Client: The target is a bacterial putative pterin-4-alpha-carbinolamine dehydratase.

Its sequence is: MSELKEKHCTPCKKETTPLNAEEIKHFKKKINEDWKVVDDKKIRKSFSVKDFNAAIAFAQKIAVLADEEDHHPDLGVHYGSVEVEISTHNIGGLSPNDFILAAKIDAI

The starting nanobody, numbered sequentially along the chain, is: QLQLVESGGGLVQAGGSMRLSCAASRNIAEMIVGWHRQAPGKQRELVAKILNDILQYADSVKGRFTISRDNTKNTVYLQMNSLKVEDTAVYYCAAYVTGEVGDYWGQGTQVTVSS

Consultant: All structures and binding effects here are computed predictions, and none has been tested by experiment.

Client: The first step is E30R, in the binder's CDR1. What happens?

Consultant: Predicted binding is weaker. Binder Glu30 forms a hydrogen bond with target His26 and a salt bridge with target Lys30. With arginine, the complex cannot be modeled reliably. A positive charge facing that lysine probably turns attraction into repulsion, and Glu30 stays.

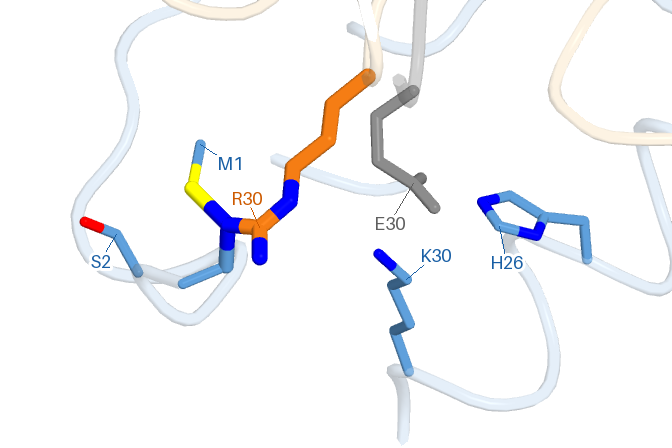
E30R near target His26 and Lys30, with the old side chain in gray, the new one in orange and target residues in blue. Here and below, any dashes link polar atoms that lie close in one sampled model; the discussion ignores those that don't recur across predictions.

Client: What about K49Q, in CDR2?

Consultant: It is predicted to diminish binding. Binder Lys49 makes a salt bridge with target Glu23 and a hydrogen bond to the backbone of target Pro18. The variant's placement is uncertain, but neutral glutamine cannot form a salt bridge, which may explain the loss. The starting nanobody remains the best design so far.

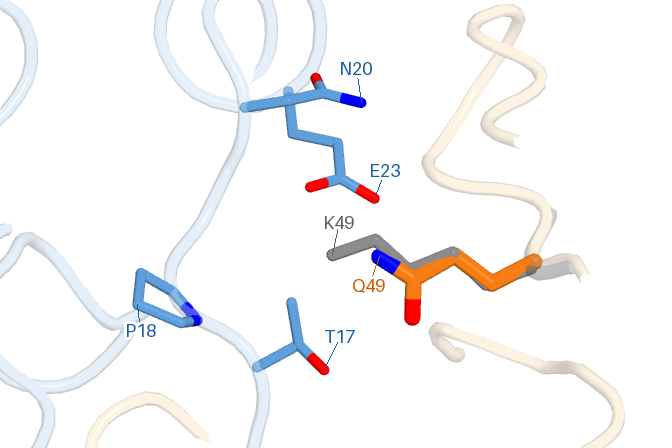
K49Q laid onto the earlier design's pose, beside target Thr17, Pro18, Asn20 and Glu23.

Client: How does A29D/V101D fare, with an aspartate in both CDR1 and CDR3?

Consultant: It gives a large predicted gain, and both edits are carried forward. Binder position 29 has no persistent contact with the target as either alanine or aspartate. Binder Asp101 rests against target Thr10, as the valine did, while binder Gln56 gains packing against target Asn20.

These modest changes do not explain so large an effect. Added negative charge might suit a site that includes target Lys7 and Lys30, but no new salt bridge appears. Since the edits come together, neither can take the credit alone.

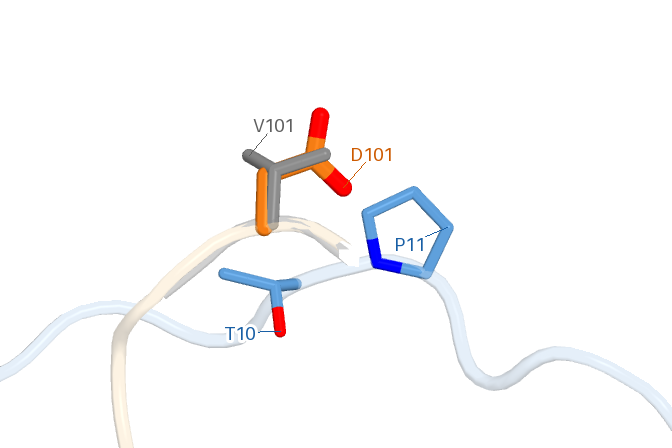
V101D beside target Thr10 and Pro11.

Client: What does G99Y do in CDR3?

Consultant: It is predicted to be very damaging. Binder Gly99 just grazes target His8, Thr10 and Ile100, and with tyrosine there is no dependable bound arrangement. The ring may not fit where the loop passes the target, or the loop may need a backbone shape that glycine adopts most easily. Glycine is kept.

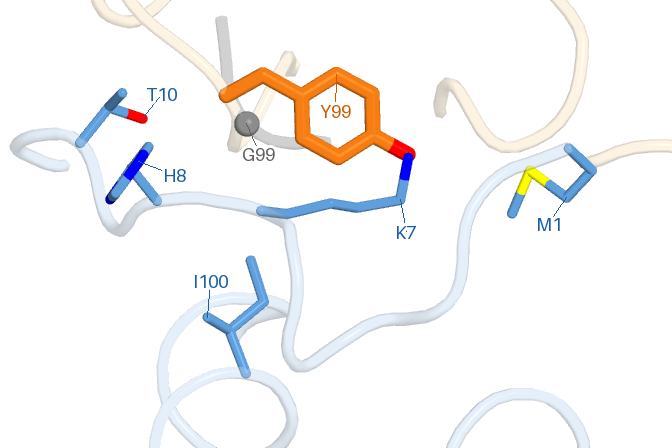
G99Y among target Lys7, His8, Thr10 and Ile100.

Client: And K49R, in CDR2?

Consultant: This edit is predicted to boost binding, and it joins the best design so far. Binder Arg49 keeps the salt bridge with target Glu23 and the hydrogen bond to the backbone of target Pro18. It also lies against target Thr17 and hydrogen bonds to that residue's backbone.

Arginine's longer reach and broad guanidinium group probably let it engage the acid and more of the target loop at once. That appears to outweigh the hydrogen bonds lost elsewhere, from binder Gln56 to target Asn20 and from the backbone of binder Glu100 to target Thr10.

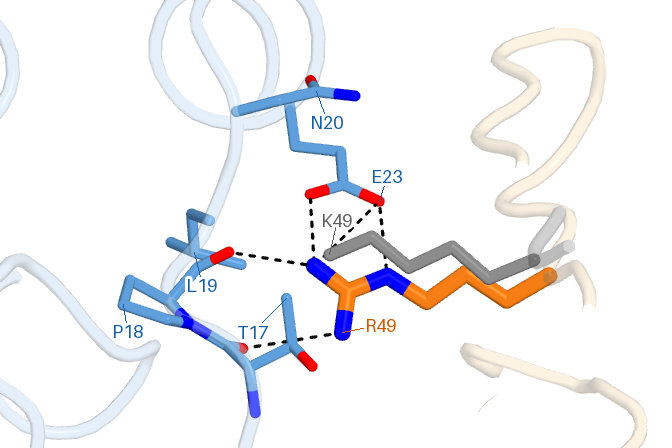
K49R with target Thr17, Pro18, Leu19, Asn20 and Glu23.

Client: How does T98P, in CDR3, compare?

Consultant: It is predicted to be tolerated, with binding about unchanged. Binder Thr98 sits against target Lys7, Pro96 and Ile100. Proline keeps the contact with target Pro96 and exchanges the others for target Phe27. The trade seems roughly even, so the best design so far retains threonine.

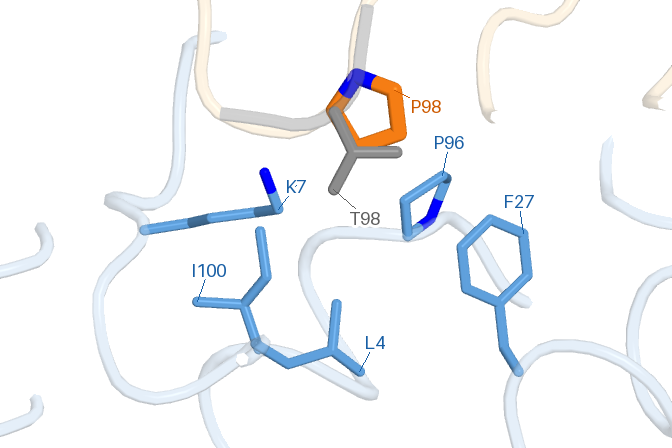
T98P among target Leu4, Lys7, Phe27, Pro96 and Ile100.

Client: The next step is L51Q/G99W, spanning CDR2 and CDR3. What is the result?

Consultant: Predicted binding is far weaker, and neither edit is kept. Binder Leu51 nestles against Glu23, His26 and Phe27 on a target helix, while binder Gly99 skims target Lys7, His8, Thr10 and Ile100. The variant has no trustworthy modeled interface. Polar glutamine may serve the helix poorly, and tryptophan may cause the same trouble as tyrosine, but their effects cannot be separated.

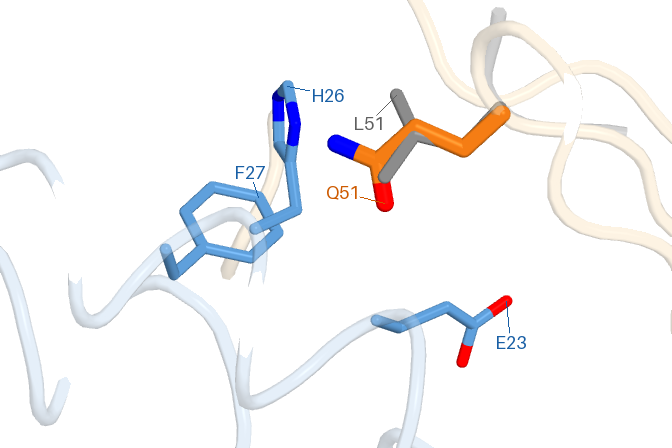
L51Q superimposed on the earlier design's pose, with target Glu23, His26 and Phe27.

Client: What about G99V by itself?

Consultant: The predicted loss is large, so glycine stays. Its light contacts with target Lys7, His8, Thr10 and Ile100 give way to a complex whose geometry is uncertain. Valine is much smaller than tyrosine, which suggests that even a moderate side chain crowds this spot or distorts the binder's loop.

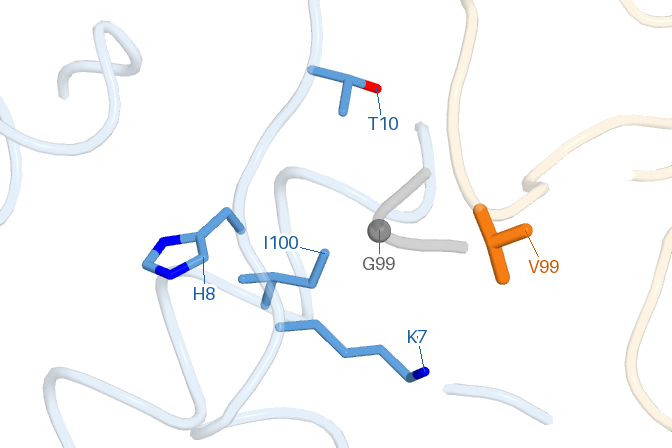
G99V laid onto the earlier design's pose, near target Lys7, His8, Thr10 and Ile100.

Client: What comes of Q56S, in CDR2?

Consultant: It is predicted to be advantageous and is carried forward. By this stage, binder Gln56 only brushes target Thr17, Pro18, Asn20 and Glu23. Serine keeps faint contact with target Asn20 and Glu23 and adds no bond, so the contacts give no clear explanation. One possibility is that a shorter side chain leaves more room for binder Arg49, which reaches for the same stretch of target.

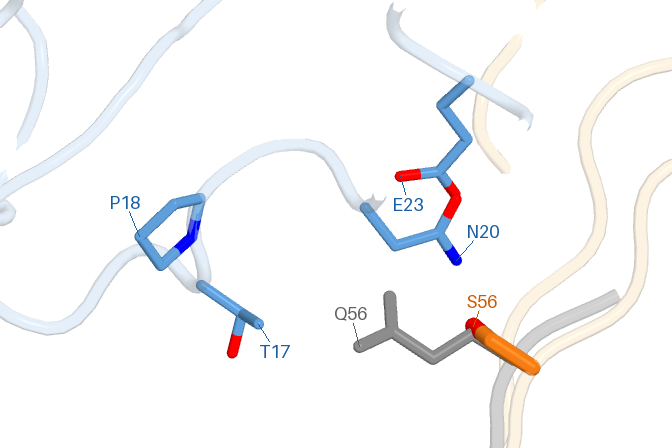
Q56S beside target Thr17, Pro18, Asn20 and Glu23.

Client: How does E30F/G99L do, in CDR1 and CDR3?

Consultant: The pair is predicted to be very harmful and is dropped. No reliable placement emerges to show the new contacts. Phenylalanine cannot reproduce binder Glu30's hydrogen bond to target His26 or its salt bridge with target Lys30, and leucine adds bulk where binder Gly99 passes close to the target. Either edit, or both, could be responsible.

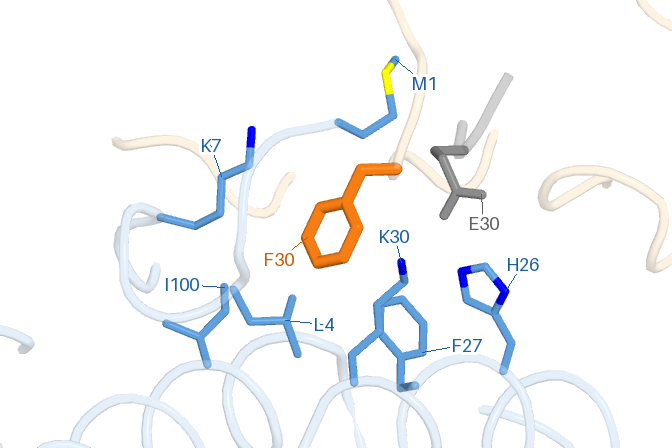
E30F with nearby target residues including His26, Phe27 and Lys30.

Client: What happens when E30R is made on the best design so far?

Consultant: Here predicted binding is much weaker, and Glu30 is retained. The glutamate still engages target His26 and Lys30 in this background, and arginine again leaves the binding mode unresolved. The edits adopted elsewhere do not appear to compensate for reversing this charge.

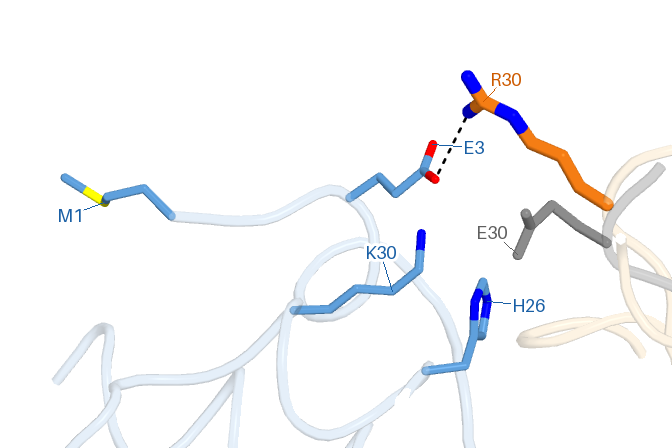
E30R near target Met1, Glu3, His26 and Lys30.

Client: And E30T/E100T, which changes a glutamate in both CDR1 and CDR3?

Consultant: That is predicted to diminish binding sharply, so both glutamates stay. Binder Glu100 has only a glancing contact with target Thr10, whereas binder Glu30 bonds to target His26 and Lys30. The variant cannot be positioned with confidence. Losing the salt bridge to a short, neutral threonine is a plausible cause, although a contribution from E100T cannot be excluded.

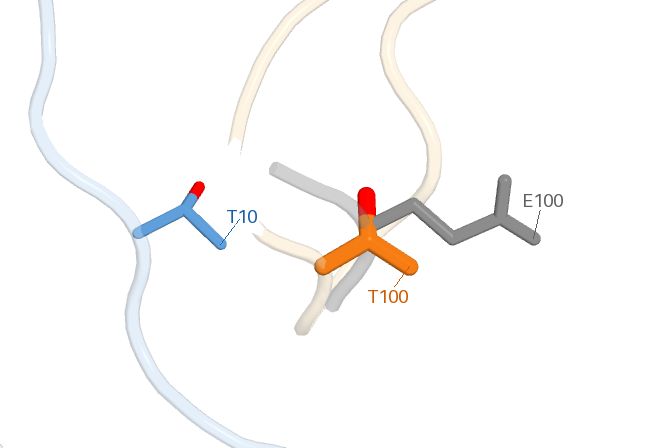
E100T beside target Thr10.

Client: What does R49K do, putting lysine back in CDR2?

Consultant: It brings a predicted loss. Binder Lys49 preserves the salt bridge with target Glu23 but lacks arginine's hydrogen bonds to the backbone of target Thr17 and Pro18. Target Thr17 also loses its packing against both this position and Leu46 of the binder's framework. Positive charge thus seems to be only part of arginine's contribution, and Arg49 is kept.

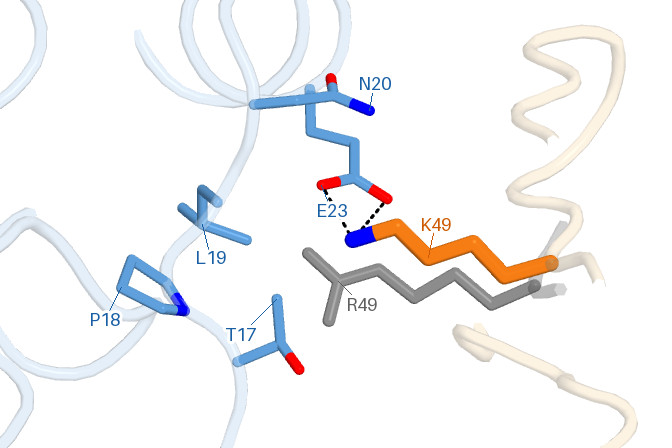
R49K with target Thr17, Pro18, Leu19, Asn20 and Glu23.

Client: How about T98L, in CDR3?

Consultant: It is predicted to be damaging, and Thr98 remains. Leucine contacts target Phe27 and Pro96 while giving up threonine's contacts with target Lys7 and Ile100. Proline makes the same exchange without a predicted penalty, so the partners alone do not explain this result. Threonine and proline are both compact, and the longer leucine may fit less comfortably.

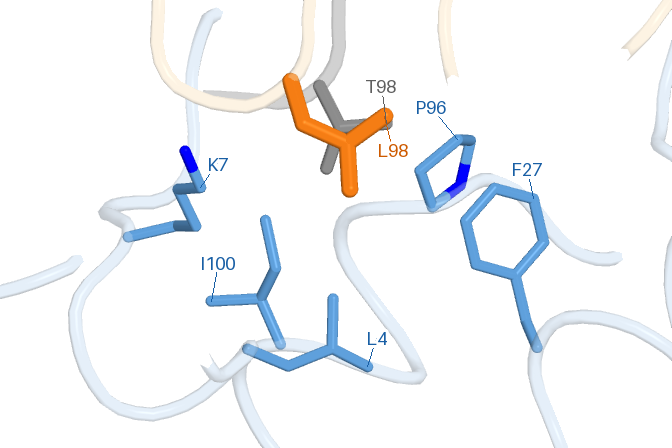
T98L among target Leu4, Lys7, Phe27, Pro96 and Ile100.

Client: What is the effect of L51Y, in CDR2?

Consultant: Predicted binding is far weaker. Binder Leu51 fits against target Glu23, His26 and Phe27, whereas the tyrosine variant yields no convincing bound structure. A larger, rigid ring with a polar tip probably cannot occupy the same space on the helix. Leucine stays.

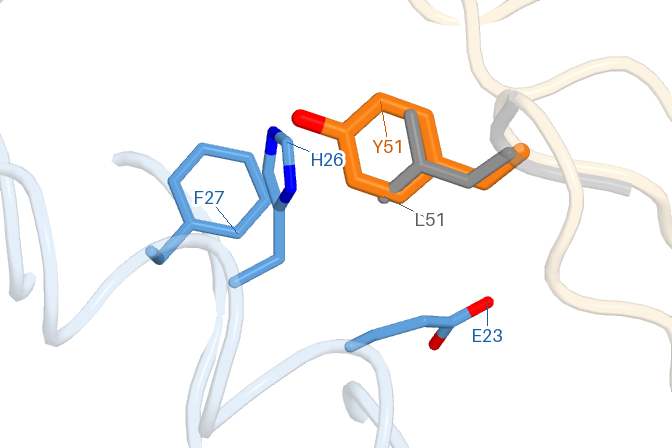
L51Y next to target Glu23, His26 and Phe27.

Client: And N52V, at the neighboring position?

Consultant: This edit is predicted to be harmful and is not adopted. Binder Asn52 and its valine replacement both make only marginal contact with target His26, so the contacts do not account for the difference. Asparagine often suits tight turns, and beta-branched valine may disturb the shape of CDR2.

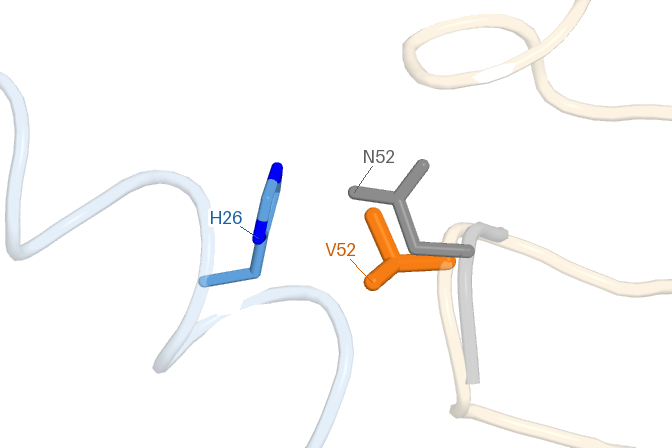
N52V beside target His26.

Client: Which design ranks highest overall?

Consultant: The one carrying A29D/K49R/Q56S/V101D. Its predicted binding is much stronger than that of the starting nanobody, and its interface is modeled with confidence.

Its sequence is: QLQLVESGGGLVQAGGSMRLSCAASRNIDEMIVGWHRQAPGKQRELVARILNDILSYADSVKGRFTISRDNTKNTVYLQMNSLKVEDTAVYYCAAYVTGEDGDYWGQGTQVTVSS

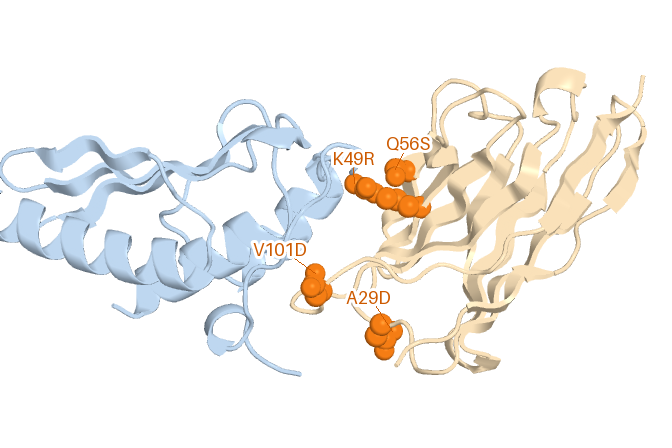
The whole final complex, with the target in pale blue, the binder in pale orange and the side chains that differ from the start as orange spheres.

Client: What does this target want from a binder?

Consultant: The predictions favor complementary charges along the target helix, with aliphatic packing beside them. Binder Glu30 pairs with target His26 and Lys30. Binder Arg49 pairs with target Glu23 and also holds the backbone of target Thr17 and Pro18, with binder Leu46 alongside. Binder Leu51 and Ile54 cover the helix surface.

In CDR3, binder Tyr96 and a compact residue at 98, threonine or proline, meet target Pro96, while binder Asp101 lies against target Thr10. The roles of binder Leu46, Ile54 and Tyr96 rest on modeled contacts alone, since no step changes them. The predictions also favor glycine at binder position 99, a small serine at 56, asparagine over valine at 52, and the aspartates at 29 and 101 taken as a pair.

On the binder, they argue against removing or reversing the charge at 30, replacing arginine with lysine or a neutral residue at 49, and placing tyrosine at 51, leucine at 98, or valine or anything bulkier at 99.